User: A glutamate sits on one of this target's helices, next to an isoleucine and across from a serine-rich loop. The target is a transglycosylase SLT domain-containing protein from Sphingomonadales.

Its sequence: MSSYLGSVSNAGDRVTRAIAASAQRTGVDFDYLMGQARIESGLNPNAKAGTSSATGLYQFIDQSWLGVVEKHGYKHGLDWAANAIQRDGRGRYRVDDPQTRQSILALRKNPEIAALMAGAFRTQEMREIQVHRRG

The starting 64-residue minibinder: QLISFIKEAVKNASPEKREKVEKLLKEFEKKFKEKGLKFGNSPTDETFELQRELKLEVFDIIMS

Predicted complex (target, then binder):
Amino acid sequence: MSSYLGSVSNAGDRVTRAIAASAQRTGVDFDYLMGQARIESGLNPNAKAGTSSATGLYQFIDQSWLGVVEKHGYKHGLDWAANAIQRDGRGRYRVDDPQTRQSILALRKNPEIAALMAGAFRTQEMREIQVHRRG
Amino acid sequence: QLISFIKEAVKNASPEKREKVEKLLKEFEKKFKEKGLKFGNSPTDETFELQRELKLEVFDIIMS
């Protein structure tokens, strides 16, 4: 049995467990997701950018968050959120009810949900990167 | 910040990895210009996804 250093509960332990769970569920490499979170937010689930709408552990902007939740939220108990997200005539994501919109966007600060959505988003990005770089 | 991320990422990188990152930066500077976006500034929602794509590709190079 491995022994744990610093296994007493703190915000860092919760974030690490959230990222590990995402890696397991999405198949994205744990070290990649951990490195990304360090890069994006310094592992701070409450991070807010000053120049954009980027929020949370993985610094999702509003449109990216709404998009990943609309596409992948049903897999993770977020049917209520996914069902509320619509596409407008230009393909942008919107939520008609302001309080529902606020609740969905606030999930970016939940490290478990943010990490799951980051894993899902990474699989889409990996497909995009592979196609583009091969061109 | 994007620039400080890139500087830190390449700090201990091999010459081969630094060259790959430099080529990647030139590619992305072109992509930014084609979209009428400024490279290297603090991200806005408009620039965020392209800057994130660059950060991830730098990360992939460094971790390879």
């Amino acid at each position: 049995m491995s022994s744990y250093l610093g296994s007493v509960s703190n915000a860092g332990d919760r974030v690490t467990r959230a990222i590990a769970a995402s890696a397991q569920r999405t198949g994205v490499d744990f070290d990649y997701l951990m490195g990304q979170a360090r890069i994006e937010s310094g592992l701070n689930p409450n991070a807010k950018a000053g120049t954009s709408s980027a929020t949370g552990l993985y610094q999702f902007i509003d449109q990216s968050w709404l998009g990943v939740v609309e596409k992948h939220g049903y897999k993770h108990g977020l049917d209520w959120a996914a069902n509320a997200i619509q596409r407008d005539g230009r393909g942008r994501y919107r939520v008609d009810d302001p309080q529902t919109r606020q609740s969905i966007l606030a999930l970016r600060k939940n490290p478990e949900i943010a990490a799951l959505m980051a894993g899902a988003f990474r699989t889409q990005e990996m497909r995009e990167i592979q196609v583009h770089r091969r061109g | 910040q994007l620039i400080s991320f890139i500087k830190e990422a390449v700090k201990n990188a091999s010459p081969e990895k630094r060259e790959k990152v430099e080529k990647l930066l030139k590619e992305f500077e072109k992509k930014f210009k084609e979209k009428g976006l400024k490279f290297g500034n603090s991200p806005t929602d408009e620039t965020f996804e392209l800057q994130r794509e660059l950060k991830l590709e730098v990360f992939d190079i460094i971790m390879s």

How does the binder meet that site?

Model: Mainly through its third helix, which passes that glutamate, Glu40. All structures and outcomes here are computed, so every statement about binding is a prediction from a modeled interface. Each mutant is compared with the incumbent, the best design so far.

User: What does glutamate in place of the binder's Leu56 do?

Model: Leu56 rests against the target's Tyr32 and Gln36. The predicted effect is negative. No reliable pose emerges, perhaps because a charge is costly to bury there.

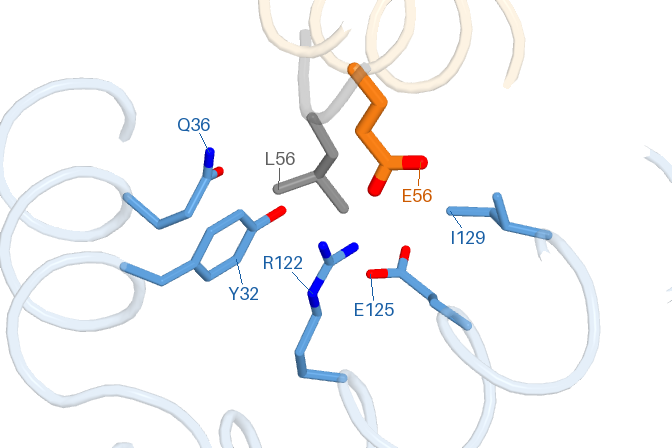
Glutamate in place of Leu56 near target Tyr32 and Gln36, with the old side chain gray, the new orange and target residues blue. These views use one predicted model apiece and draw its polar contacts as dashes; only those that persist from model to model count as bonds in the text.

User: And lysine in place of Arg52?

Model: Arg52 forms salt bridges with the target's Glu40 and Glu125 and touches Phe121. The substitution is predicted to be advantageous, and this mutant becomes the incumbent. Lysine lies against Glu40 and hydrogen-bonds to the target backbone at Tyr58 and Gln59. Its compact tip may reach those carbonyls more easily.

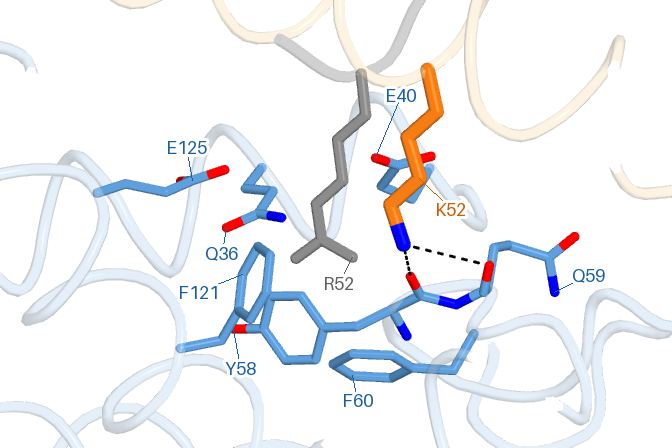
Lysine in place of Arg52, with target Glu40, Tyr58 and Gln59.

User: Glutamine in place of Asp45?

Model: Asp45 hydrogen-bonds to the backbone and side chain of the target's Ser53, and packs against it and Ile61. The predicted effect is strongly negative. The mutant has no dependable pose, suggesting that this loop needs a short carboxylate.

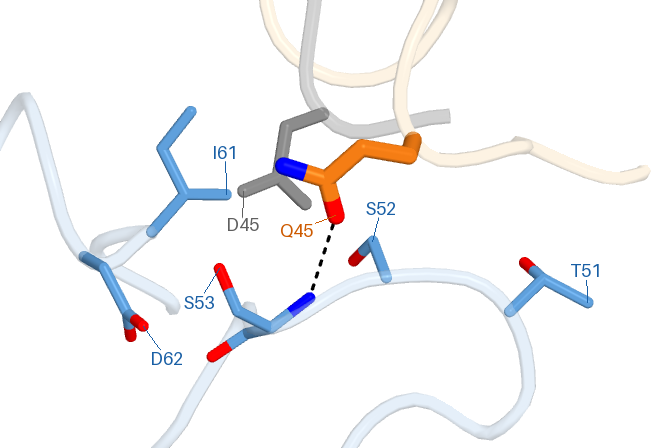
Glutamine in place of Asp45, beside target Ser53 and Ile61.

User: What about valine in place of Phe5?

Model: Phe5, on the first helix, touches the target's Ile39. Valine is predicted to be damaging. It makes no steady contact, probably for lack of reach, and Asp45 stops packing against the target's Ser53.

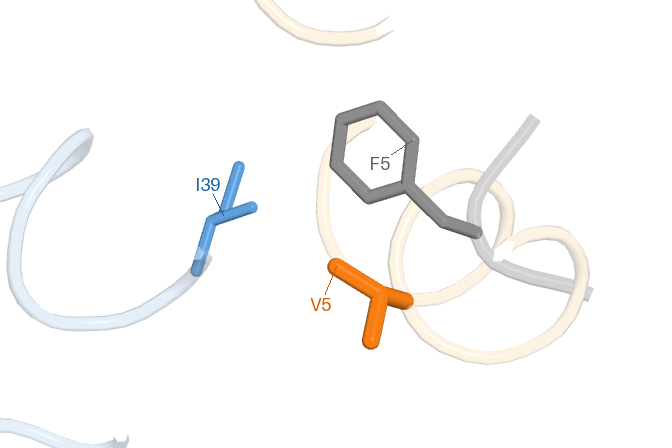
Valine in place of Phe5, with target Ile39.

User: Take glutamine in place of Lys7, histidine in place of Phe48 and alanine in place of Leu56.

Model: Lys7 has no steady contact; Phe48 covers the target's Ser52, Ala54, Gln59 and Ile61; Leu56 meets Gln36. Together they are predicted to be severely damaging. No credible pose remains. Lost packing could be responsible, but no substitution is isolated.

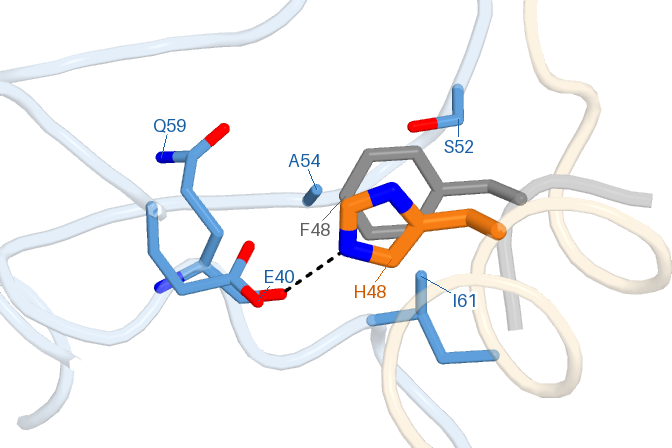
Histidine in place of Phe48, near target Ala54, Gln59 and Ile61.

User: Now histidine in place of Phe48, lysine in place of Glu57 and leucine in place of Phe59?

Model: Phe48 sits as before, Glu57 has no steady partner, and Phe59 covers the target's Tyr32, Gly35 and Ile39. The predicted effect is positive, and all three enter the incumbent.

His48 packs against the target's Ala54 and Ile61 and hydrogen-bonds to its Gln59 backbone. Leu59 keeps the old contacts and adds Gln36, Lys57 stays free, and the binder's Met63 reaches Tyr32. The binder's Ser42 loses its packing on Thr51, and Lys52 its bond to Gln59. Histidine's polar ring and leucine's fit may both help, though the credit cannot be divided.

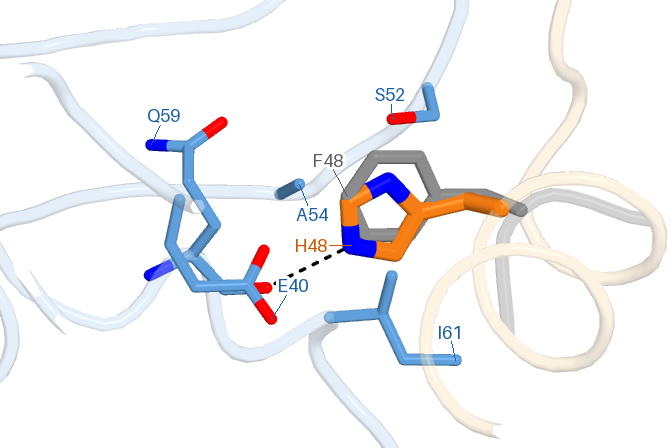
Histidine in place of Phe48, among target Ala54, Gln59 and Ile61.

User: Glycine in place of Asp45, arginine in place of Lys55 and lysine in place of Leu59?

Model: Asp45 holds the target's Ser53, Lys55 touches Ile39 and pairs with Glu40, and Leu59 fills the patch around Gly35. The predicted effect is sharply negative. The pose becomes uncertain, plausibly because hydrogen bonds vanish while a charge enters a hydrophobic patch.

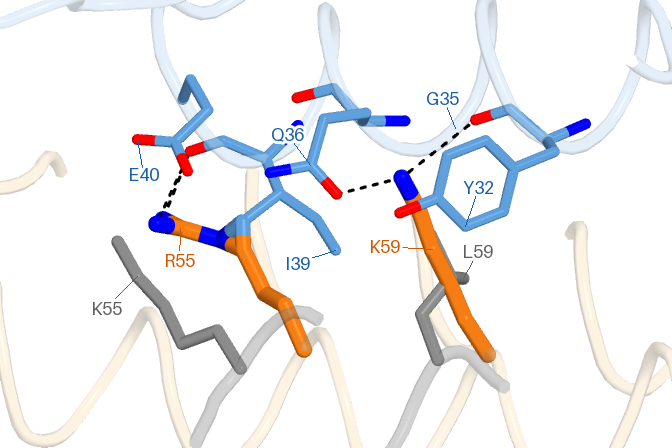
Lysine in place of Leu59 and arginine in place of Lys55, near target Tyr32, Ile39 and Glu40.

User: How does arginine in place of Lys52 fare?

Model: Lys52 contacts the target's Glu40 and Tyr58 backbone. The reversal is predicted to be damaging. Arginine forms a salt bridge with Glu40 and touches Phe60, and His48 gains packing on the target's Gln59, but the Tyr58 bond disappears. That bond seems to matter more than these gains.

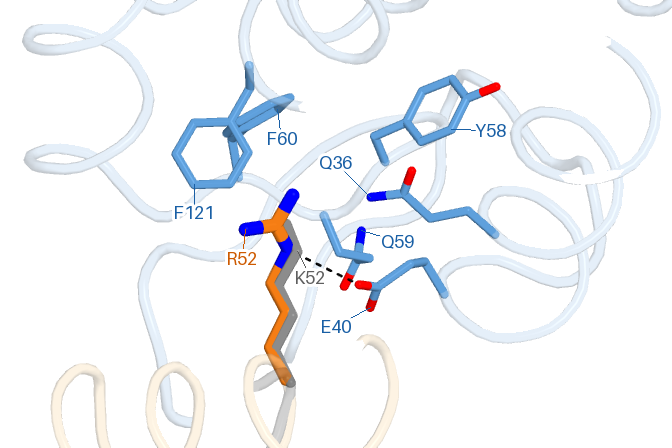
Arginine in place of Lys52, with target Glu40, Tyr58 and Phe60.

User: Histidine in place of Pro43, methionine in place of Asp45 and tryptophan in place of Leu59?

Model: Pro43's backbone bonds to the target's Thr51, Asp45 to Ser53, and Leu59 lies over Gly35. This mutant's predicted effect is strongly negative. It finds no trustworthy pose. Losing the aspartate may suffice, so tryptophan cannot be judged separately.

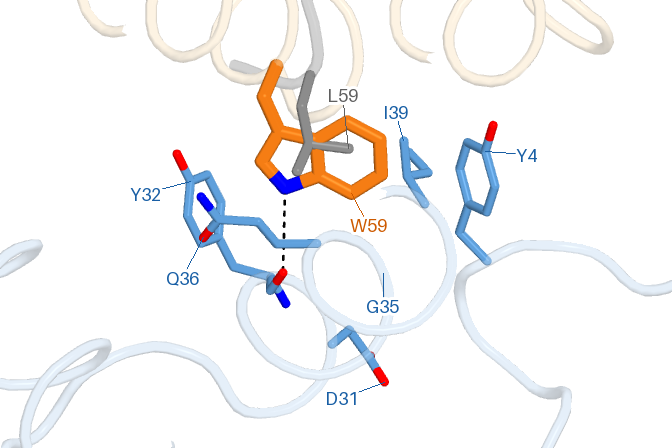
Tryptophan in place of Leu59, near target Tyr32, Gly35 and Ile39.

User: And methionine in place of Leu59?

Model: Leu59 touches the target's Tyr32, Gly35, Gln36 and Ile39. Methionine is predicted to be damaging. It meets the same residues, and His48 gains packing on the target's Gln59, so contacts do not explain the loss. Branched leucine may simply fit more snugly.

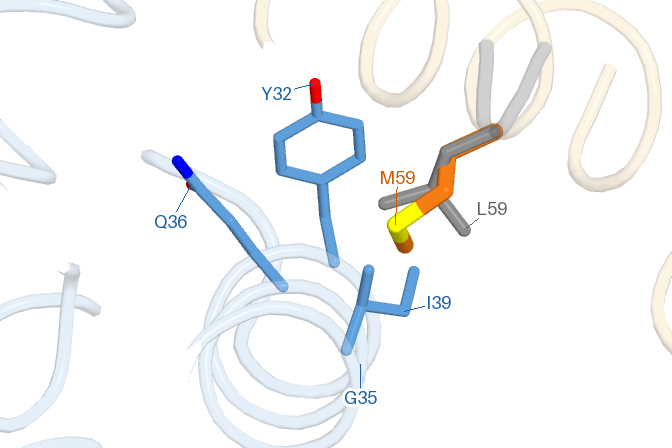
Methionine in place of Leu59, with target Tyr32, Gly35, Gln36 and Ile39.

User: Serine in place of Asp45?

Model: The aspartate bonds to the target's Ser53 and leans on Ile61. The predicted effect is markedly negative. No convincing pose forms; a lone hydroxyl probably cannot reproduce the carboxylate's hydrogen bonds.

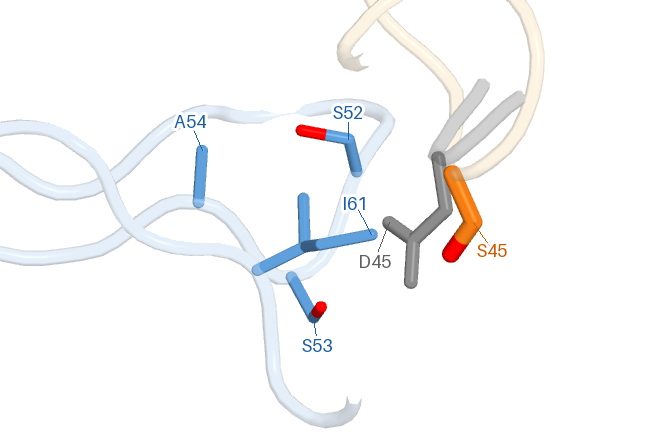
Serine in place of Asp45, laid onto the earlier design's pose beside target Ser53 and Ile61.

User: Leucine in place of Lys52?

Model: Lys52 lies along the target's Glu40 and bonds to Tyr58. Leucine is predicted to be highly damaging. It only grazes Gln36 and Glu40, although the binder's Ser42 and Leu56 gain packing on Thr51 and Tyr32, respectively. This polar pocket appears to need a positively charged hydrogen-bond donor.

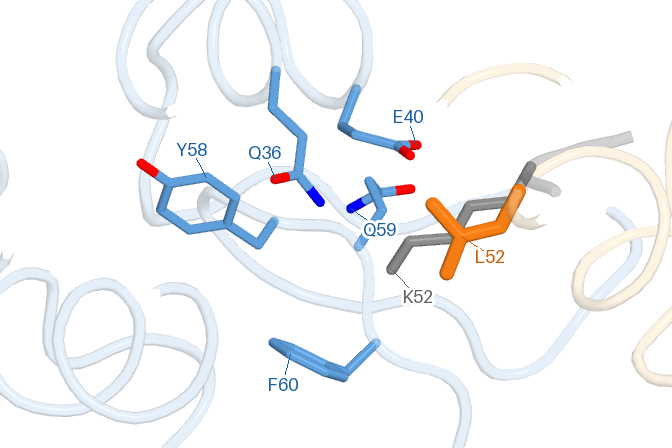
Leucine in place of Lys52, near target Gln36, Glu40 and Tyr58.

User: Consider serine in place of Asp45, alanine in place of Glu49 and arginine in place of Asp60.

Model: Asp45 grips the target's Ser53, Glu49 touches Ile61 and bonds to Ser64, and Asp60 pairs with Arg122. The predicted effect is heavily negative. There is no reliable pose, as with that serine alone, so little can be inferred about the other two.

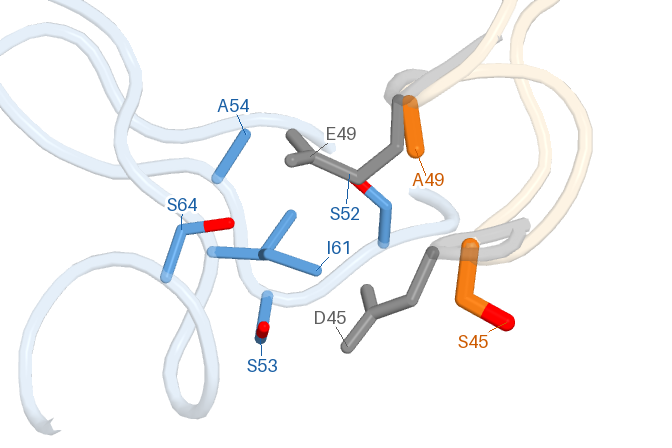
Serine in place of Asp45 and alanine in place of Glu49, laid onto the earlier design's pose near target Ser53 and Ser64.

User: What does valine in place of Phe5 do in the present incumbent?

Model: Phe5 still touches the target's Ile39. Here valine is predicted to be advantageous, and it is carried forward. It now contacts Ile39, and the binder's Ser42 regains packing on Thr51. The intervening substitutions, perhaps the smaller Leu59, may let the first helix settle closer.

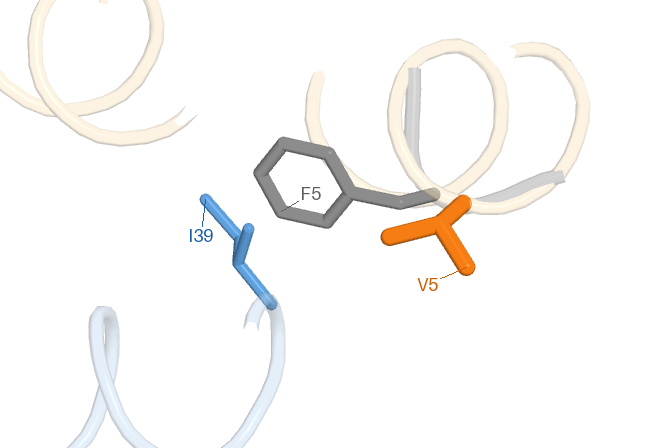
Valine in place of Phe5 beside target Ile39, with the old binder laid onto the new pose.

User: Lysine in place of Glu27, proline in place of Thr44 and glutamate in place of Gln51?

Model: Glu27 and Gln51 have no steady contacts, and Thr44 brushes the target's Thr51 and Ser52. The combination is predicted to be severely damaging. Those positions contact the target much as before, but the binder's Lys55 loses its salt bridge to Glu40, suggesting an indirect shift.

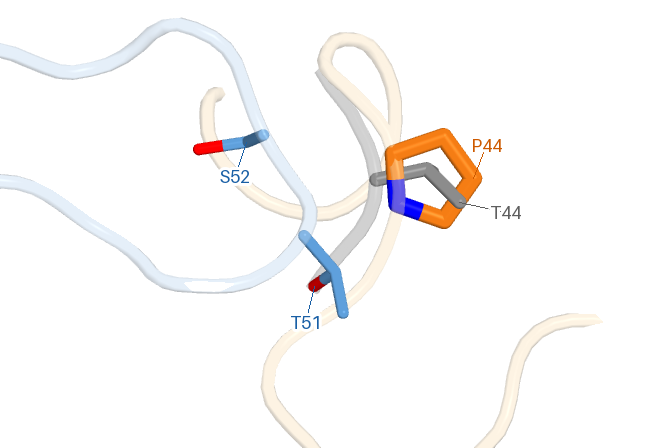
Proline in place of Thr44, with target Thr51 and Ser52.

User: Lysine in place of both Glu22 and Glu29, with proline in place of Thr44?

Model: Neither glutamate holds the target, and Thr44 only skims its loop. The predicted effect is negative. The lysines stay free and proline skims the same loop, while Lys55 again loses the target's Glu40. The shared proline is a suspect, though never tested alone.

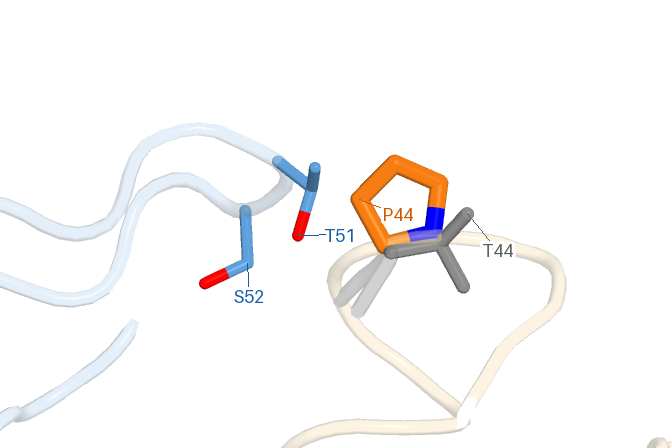
Proline in place of Thr44, near target Thr51 and Ser52.

User: Serine in place of Ala9, tyrosine in place of Leu56 and arginine in place of Met63?

Model: Ala9 grazes the target's Ile39, Leu56 meets Gln36, and Met63 rests on Asp31 and Tyr32. These substitutions are predicted to be damaging. Yet the old contacts persist, Tyr56 bonds to Glu40, Arg63 pairs with Asp29, and Lys52 regains the target's Gln59 backbone. The contacts leave this unexplained; burying polar groups may cost more than the bonds return.

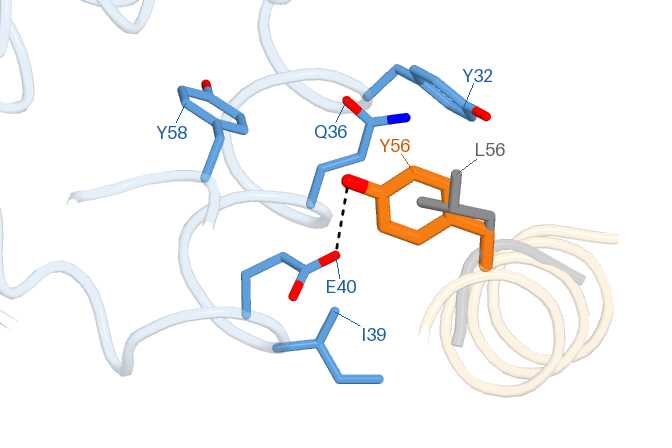
Tyrosine in place of Leu56, with target Gln36 and Glu40.

User: Which design comes out best, and what does this target want?

Model: The incumbent with Val5, His48, Lys52, Lys57 and Leu59 is predicted to bind far better than the start, with a confidently modeled interface.

Its sequence: QLISVIKEAVKNASPEKREKVEKLLKEFEKKFKEKGLKFGNSPTDETHELQKELKLKVLDIIMS

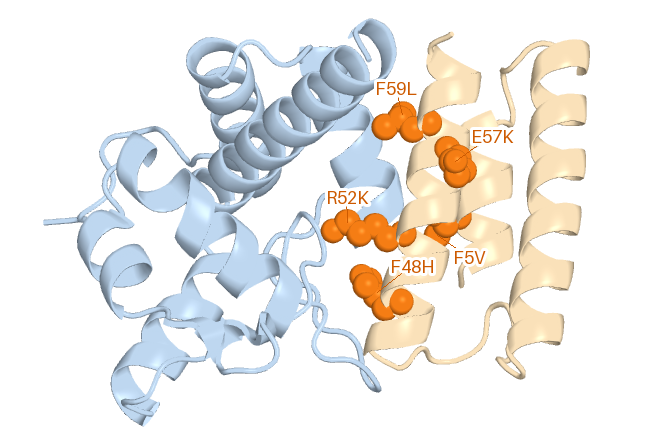
The final complex, with the target pale blue, the binder pale orange and side chains that differ from the start as orange spheres.

The predictions favor aspartate at binder position 45, bonding to the target's Ser53, and lysine at 52, pairing with Glu40 and reaching the Tyr58 backbone. Support comes from the binder's Lys55 on Glu40, His48 on the Gln59 backbone, Glu49 on Ser64, and the backbone of Ser42 and Pro43 on Thr51. Along the target's helix from Asp31 to Ile39, they favor hydrophobic side chains: leucines at binder positions 56 and 59, methionine at 63 and, in this setting, valine at 5.

They disfavor replacing Asp45, arginine or leucine at 52, glutamate at 56, methionine at 59 and, less certainly, proline at 44 or other changes that cost Lys55 its salt bridge.